# Shaping a minibinder for a Helicobacter mustelae rhodanese-like protein

An arginine stands on a helix of this target, next to a loop where leucines alternate with polar residues. The target is a rhodanese-like domain-containing protein from Helicobacter mustelae, possibly just one domain of it, and the binder was a three-helix minibinder of 63 residues.

Target sequence: MQVKALSPSEFVFKISSLMVIDTRNRVSFLSRHIKDSLNLQNYNLILNILDKNKIFKPVCFVCFSSRNAKKAAYQFVSLNPSYQHAYTYYLESSIMELDGLVEFVEFHSTNDFSSTISPIPPPPYLCHLSNQTTESNRPH

Starting design: QELSDEEQDDKLLKDFNEVMKKYVKDGKISAKGFKKIYKLFRKKYGITKLEAVLLFLLFLSNN

The predicted pose of the binder on its target:
């Protein structure tokens, strides 16, 4: 099991096949973050989520600092020997270098909860989840 | 801040599971019930929709 760096262009190419973990503080994440990324810092929690939900996506860590994302990737690998993927990734740049390359969203305290959320939600890594949660429901 | 980011995640998980125990019956929750929990945790913890879904699925797997 290895840690591998992704350039911004490589990240853009792979993003649909990755579980993106944002390691920035919560305030920074809420103000602006990659759509469908997680801001969970407890790596055992992340692994349990992936394992229990049969999510077979490799993880990719992102941060303001590639050094911190790299550290997170190595810590994740060392704590999770049962992780089945050949690689754990990190973005080898600031997350800010992705501006205009991938979709970013803001967190709003006002609930924009759509009627499409079911009692048994679909697996979160599927493309339908990102297509079903249109952020434009309000501006109509 | 006195709590580490990992400790903040542990507190979130504990609080989320406690509330889920009250709302989930026979492995199911109504859309209205889930929306209420999501609104509460969105306001209190800044939880995203994806994070709420994943924590809910984890709860079901453990219970």
């Amino acid at each position: 099991m290895q840690v591998k760096a992704l350039s911004p262009s490589e990240f853009v190419f792979k993003i649909s096949s990755l579980m993106v973990i944002d390691t920035r503080n919560r305030v920074s994440f809420l103000s602006r973050h990659i759509k469908d990324s997680l801001n969970l810092q407890n790596y055992n929690l992340i692994l349990n989520i992936l394992d229990k939900n049969k999510i077979f996506k490799p993880v990719c860590f992102v941060c303001f600092s590639s050094r911190n994302a790299k550290k997170a990737a190595y810590q994740f690998v060392s704590l999770n020997p049962s992780y089945q993927h050949a690689y754990t990734y990190y973005l080898e740049s600031s997350i800010m270098e992705l501006d205009g390359l991938v979709e970013f969203v803001e967190f709003h305290s006002t609930n924009d909860f759509s009627s499409t959320i079911s009692p048994i939600p679909p697996p979160p890594y599927l493309c339908h989840l990102s297509n079903q949660t249109t952020e434009s429901n309000r501006p109509h | 801040q006195e709590l580490s980011d990992e400790e903040q995640d542990d507190k979130l998980l504990k609080d989320f599971n406690e509330v889920m125990k009250k709302y989930v019956k026979d492995g199911k929750i109504s859309a209205k019930g889930f929306k209420k929990i999501y609104k509460l945790f969105r306001k209190k913890y800044g939880i995203t929709k994806l994070e709420a879904v994943l924590l809910f699925l984890l709860f079901l797997s453990n219970n």

Every structure and binding outcome here was computed, and none was measured. Each candidate was built from the working design, the best one so far, and compared with it.

## E6A + L13F

This candidate trimmed Glu6 and enlarged Leu13, both in the binder's first helix. Neither had known contacts, because the starting design could not be placed reliably on the target. The pair was predicted to be neutral. The placement stayed uncertain, and the starting design was retained.

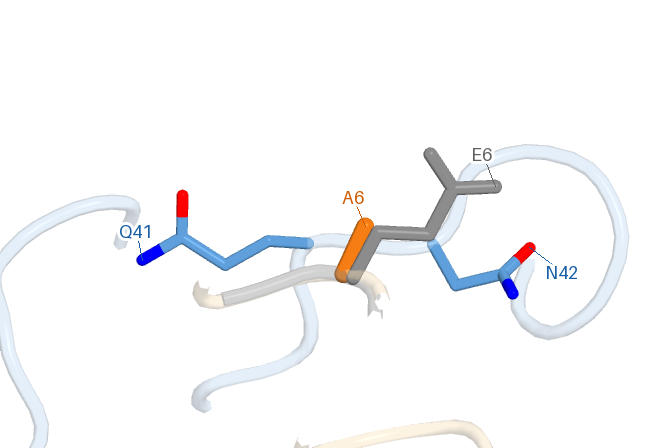
E6A near target Gln41 and Asn42, with the old side chain gray, the new one orange and target residues blue. Only one of the repeated predictions is pictured each time, with dashes for its possible hydrogen bonds; a bond that most other predictions lack is treated as absent in the text.

## G46W + V53M

Binder Gly46, in the loop before the third helix, became tryptophan, and Val53 in that helix became methionine, neither having an established partner. The candidate was predicted to bind worse and was dropped. No dependable pose emerged to explain this, though replacing a glycine can strain a turn.

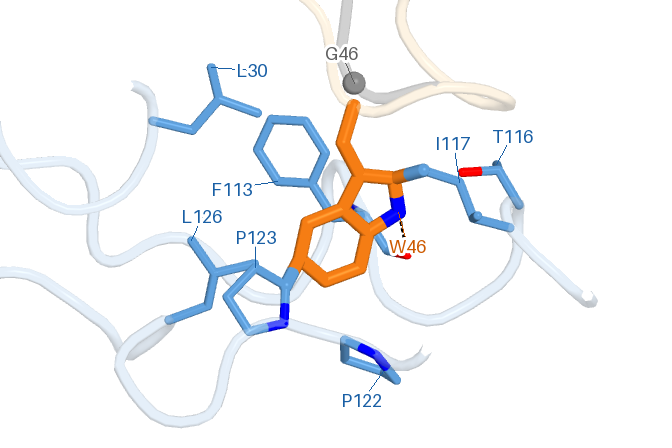
G46W near target Leu30, Phe113 and Ile117, with the old binder laid onto the new pose.

## A31Q + E51Q

Glutamine replaced binder Ala31 in the second helix and Glu51 in the third, whose contacts were likewise unknown. The mutations were predicted to be harmful and were discarded. A negative charge was lost, but with the docking still unresolved, the cause was unclear.

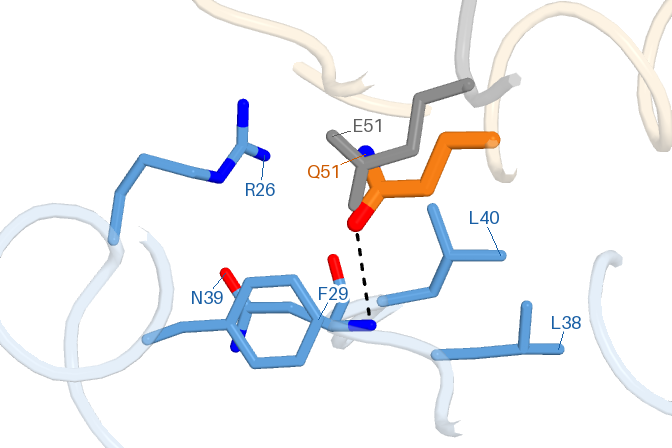
E51Q near target Arg26, Leu38, Asn39 and Leu40.

## K35N + R42F + K49Y

Three positive binder residues with no defined contacts were replaced: Lys35 and Arg42 in the second helix, and Lys49 in the third. The modelled interface improved greatly, and this became the working design.

The binder now had a credible pose, with Phe42 against target Phe107, Asn35 grazing target Pro119 and Tyr49 grazing target Ile117. Trading charges for neutral, partly aromatic side chains may have suited these nonpolar partners, though no single mutation could be credited.

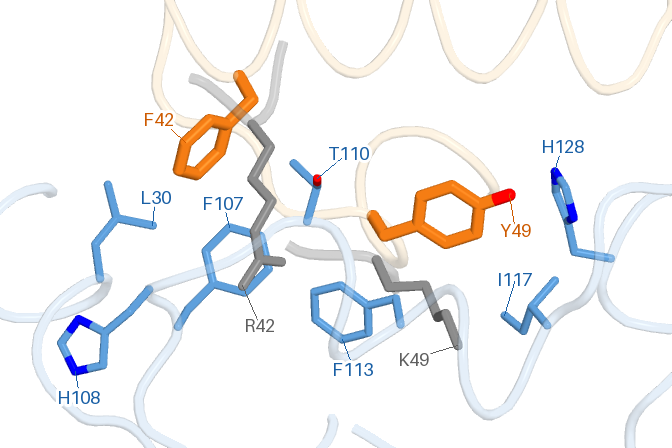
R42F and K49Y near target Leu30, Phe107, Phe113 and Ile117.

## D9S + D10Y + L50R

In the binder's first helix, Asp9 lay against target Leu40 and Asn42 and hydrogen-bonded to the backbone of target Gln41 and Asn42, while Asp10 also bonded to that asparagine. Binder Leu50, in the third helix, rested on target Asp36 and Leu38.

Changing all three was predicted to be strongly deleterious, and the candidate was set aside. It had no reliable pose. Serine may have been a poor substitute for a carboxylate gripping backbone amides, and arginine an awkward neighbor for a leucine.

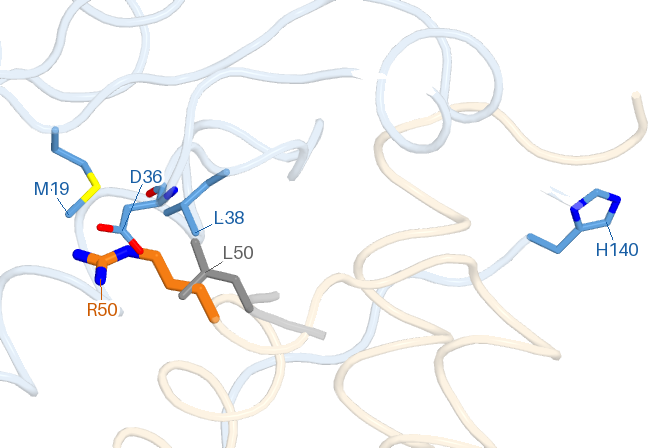
L50R near target Asp36 and Leu38.

## L55R + F56G + L60Y

These mutations fell in the binder's third helix, where Leu55 touched target Leu45, and Phe56 and Leu60 had no consistent partners. The candidate was predicted to bind far worse and was not kept. Its placement became uncertain, perhaps because arginine brought charge to a hydrophobic contact or because glycine weakened the binder's own fold.

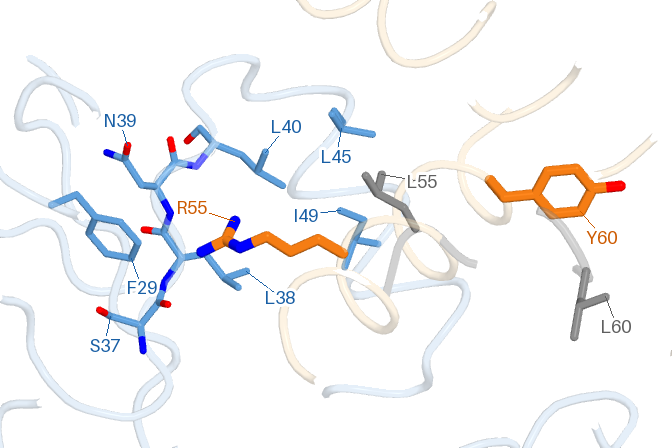
L55R and L60Y near target Leu38, Leu40, Leu45 and Ile49, with the variant laid onto the earlier pose.

## D5Q + K39L

Binder Asp5, in the first helix, leaned on target Gln41, whereas Lys39, in the second, made no lasting contact. Their replacement was predicted to be beneficial, and both mutations were carried forward.

In a shifted pose, Gln5 still met target Gln41 and now hydrogen-bonded to it and to the side chain and backbone of target Asn39. Glutamine reaches farther than aspartate and can both donate and accept hydrogen bonds, which probably suited this polar loop. Binder Leu39 settled against target Ile117 and may also have contributed.

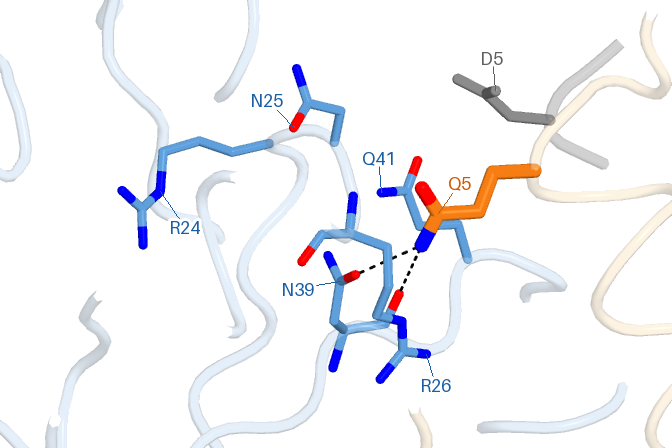
D5Q near target Arg26, Asn39 and Gln41.

## S4T + E6A + L12M

Binder Ser4, just before the first helix, had no regular partner. Within that helix, Glu6 lay on target Asn42 and Leu12 brushed target Leu40. The three mutations were predicted to be helpful and joined the working design.

The pose moved, yet Ala6 and Met12 kept the same partners and Thr4 gained none, leaving the gain unexplained by these contacts.

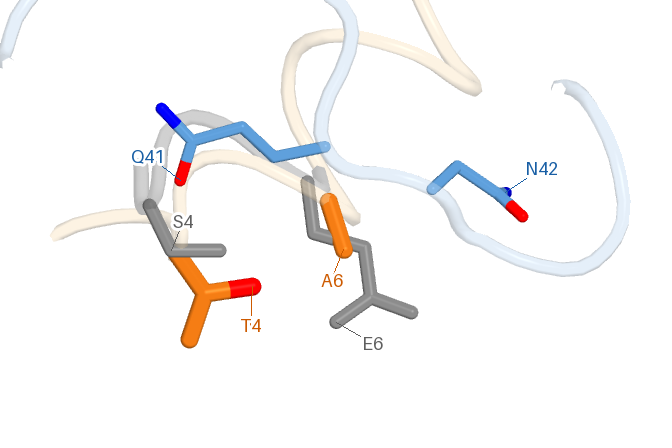
E6A and S4T near target Gln41 and Asn42.

## D9W + D10A + L54F

This candidate removed both binder aspartates that bonded to the target loop around Asn42. It also enlarged third-helix Leu54, which sat against target Leu38 and Ile49. The modelled interface deteriorated sharply, so the working design stood.

No trustworthy pose remained. Neither tryptophan nor alanine can mimic a carboxylate, and phenylalanine may have crowded the hydrophobic patch.

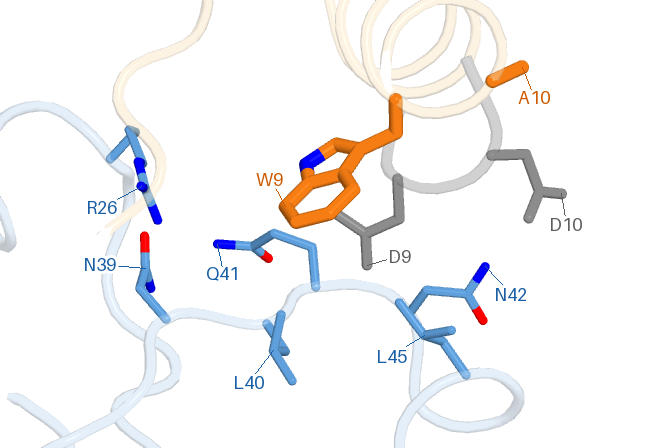
D9W and D10A near target Leu40, Gln41 and Asn42.

## L39Q + E51L + L54Q

Binder Leu39 by now had no stable contact, and Leu54 still touched target Leu38 and Ile49. Binder Glu51 formed a salt bridge with target Arg26, lay against target Leu38 and Leu40, and hydrogen-bonded to the backbone of target Asn39 and Leu40. The replacements were predicted to be harmless but offered no gain, and were not adopted.

The pose shifted. Leu51 kept the leucine packing but lost the polar bonds, Gln54 retained target Ile49 and bonded to target Asn53, and Gln39 reached target Phe113. Binder Asp9 took over the salt bridge to target Arg26, whose backbone bond passed from binder Gly46 to Tyr45. This rearrangement may have offset the losses.

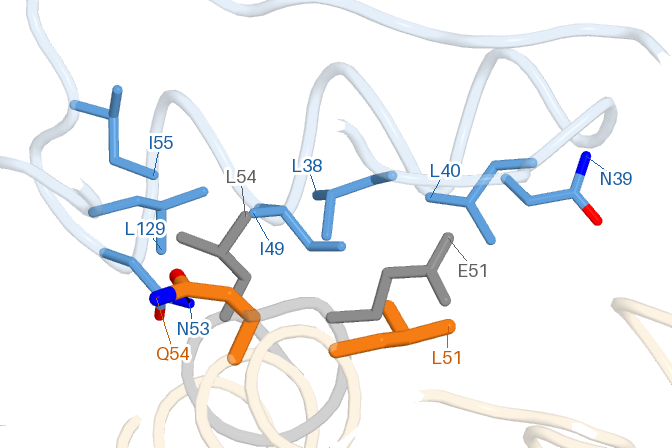
E51L and L54Q near target Leu38, Leu40, Ile49 and Asn53.

## L13Q

Binder Leu13, which rested on target Leu45, was changed to glutamine on its own. The effect was predicted to be neutral, and leucine stayed.

Gln13 still touched target Leu45, presumably through its methylene groups. Nearby, binder Asp10 lost its hydrogen bond to target Asn42, while the backbone of binder Ala6 gained one.

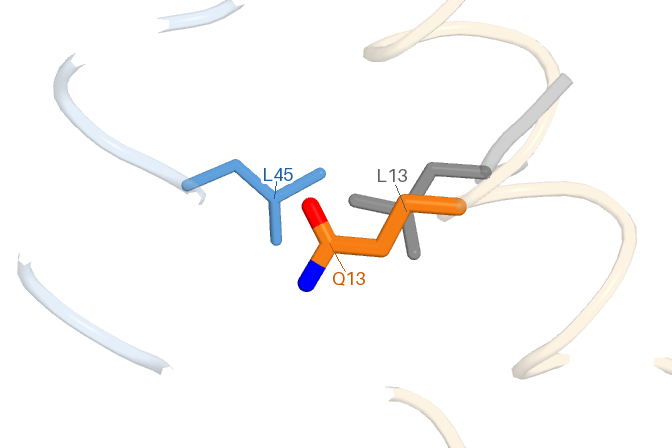
L13Q beside target Leu45.

## L57G

Binder Leu57, in the third helix, pressed against target Asn53. With glycine there, the candidate was predicted to bind better and became the working design.

Gly57 only skimmed the asparagine, but the pose shifted so that binder Leu54 packed against it and formed a backbone hydrogen bond with it. Glycine usually destabilizes a helix, but here removing a bulky side chain may have let the helix sit more snugly.

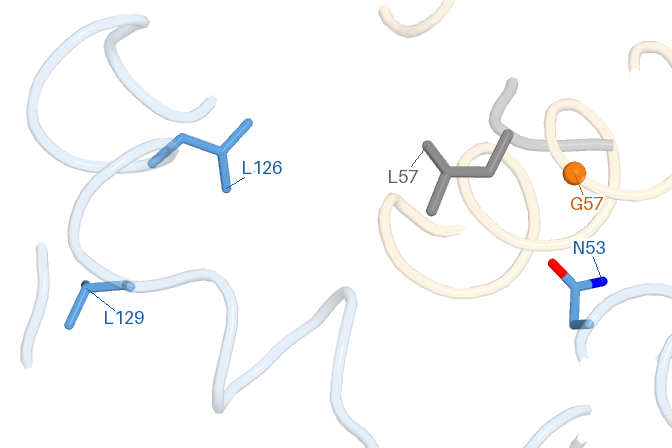
L57G near target Asn53, Leu126 and Leu129.

## Y38R + L39R + F42A

In the binder's second helix, Tyr38 lay on target Pro119, Leu39 grazed the same proline, and Phe42 lightly touched target Leu30. The mutations were predicted to be deleterious and were left behind.

The binder shifted, and none of the new residues held a contact. Charged arginines and a small alanine probably covered these nonpolar partners poorly.

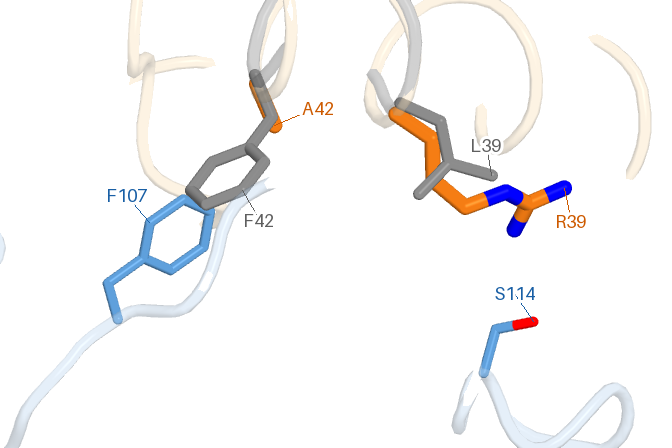
F42A and L39R near target Phe107 and Ser114, with the old binder laid onto the new pose.

## L13Q

Glutamine was tried again at binder Leu13, still against target Leu45, now in the design carrying Gly57. It was predicted to be very harmful and was rejected.

The binder no longer docked convincingly. Since the same mutation had been tolerated before L57G, the shifted pose may have depended more on this hydrophobic contact. A mutation's effect has to be rechecked when its background changes.

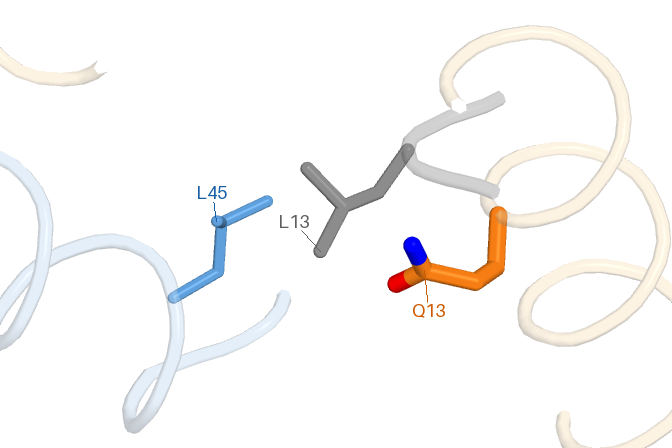
L13Q beside target Leu45, with the variant laid onto the earlier pose.

## L13Q + I47V

The same change opposite target Leu45 was paired with shortening binder Ile47, a loop residue that brushed target Arg26 and Leu40. This candidate was predicted to bind much worse and was dropped. Its pose was unresolved, as with L13Q alone, so valine evidently offered no rescue.

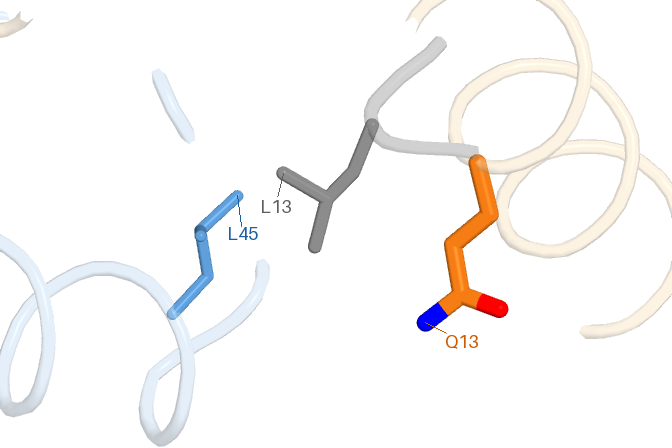
L13Q near target Leu45, with the variant laid onto the earlier pose.

## Q5N + D9Y + V53I

Binder Gln5 touched target Gln41 and hydrogen-bonded to target Asn39 and to the backbone of target Arg26 and Asn39. Binder Asp9 lay on target Leu40 and held the backbone of target Gln41 and Asn42, while Val53 skimmed target Asn53. The modelled interface deteriorated severely, and the mutations were discarded.

No firm pose was found. Asparagine may have been too short for glutamine's bonds, and tyrosine too bulky for aspartate's place.

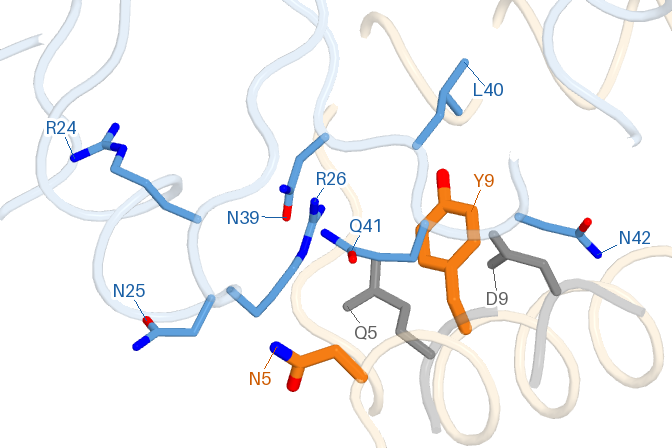
Q5N and D9Y near target Arg26, Asn39, Gln41 and Asn42.

## Y45W + E51I + L55H

Binder Tyr45, in the second helix, grazed target Arg26. Binder Glu51 held its salt bridge to that arginine and its contacts with the target loop, and Leu55 rested on target Leu45 and Ile49. The combination was predicted to be highly deleterious and was not kept.

The docking became unreliable. Histidine may have disrupted the hydrophobic patch, and isoleucine could not make glutamate's polar bonds. However, an earlier candidate had tolerated leucine at binder position 51, so losing the salt bridge need not have been the cause.

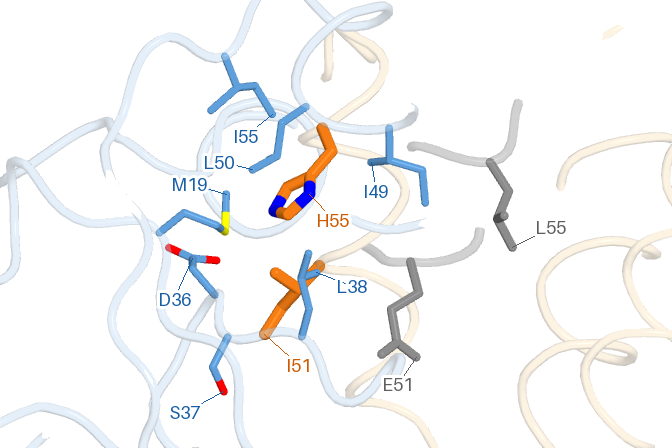
E51I and L55H near target Leu38 and Ile49, with the variant laid onto the earlier pose.

## The resulting design

The best design was the one completed by L57G, carrying S4T + D5Q + E6A + L12M + K35N + K39L + R42F + K49Y + L57G. It had a confidently modelled interface and was predicted to bind far better than the starting design.

Final design: QELTQAEQDDKMLKDFNEVMKKYVKDGKISAKGFNKIYLLFFKKYGITYLEAVLLFGLFLSNN

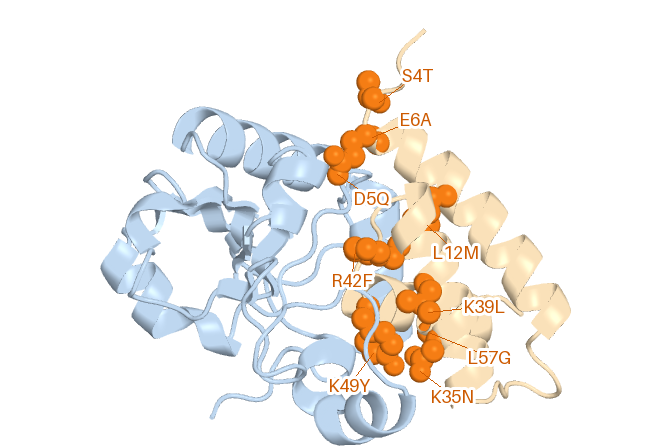
The whole final complex, with the target pale blue, the binder pale orange and side chains that differ from the start as orange spheres.

## What this target wants

Along the target loop from Asn39 to Asn42, the predictions favor hydrogen-bonding side chains: glutamine at binder position 5 and aspartates at 9 and 10. Every candidate that replaced Asp9 lost its pose, although each carried other mutations too. They also favor an acidic partner for target Arg26, supplied by binder Glu51 or, in one rearranged pose, by Asp9.

On the nonpolar surface, the predictions favor leucines: binder Leu13 and Leu55 against target Leu45, Leu50 and Leu54 against target Leu38, and Leu54, Leu55 and Leu58 against target Ile49. Binder Leu13 had the most direct support, while position 54 tolerated glutamine in one combination. Glycine was preferred to leucine at binder position 57, opposite target Asn53.

The models argue against positive charge at binder positions 38, 39 and 42, charged or polar residues at 13 and 55 in the final pose, and aromatic bulk at 9. Most of these preferences came from grouped mutations, and all remain predictions.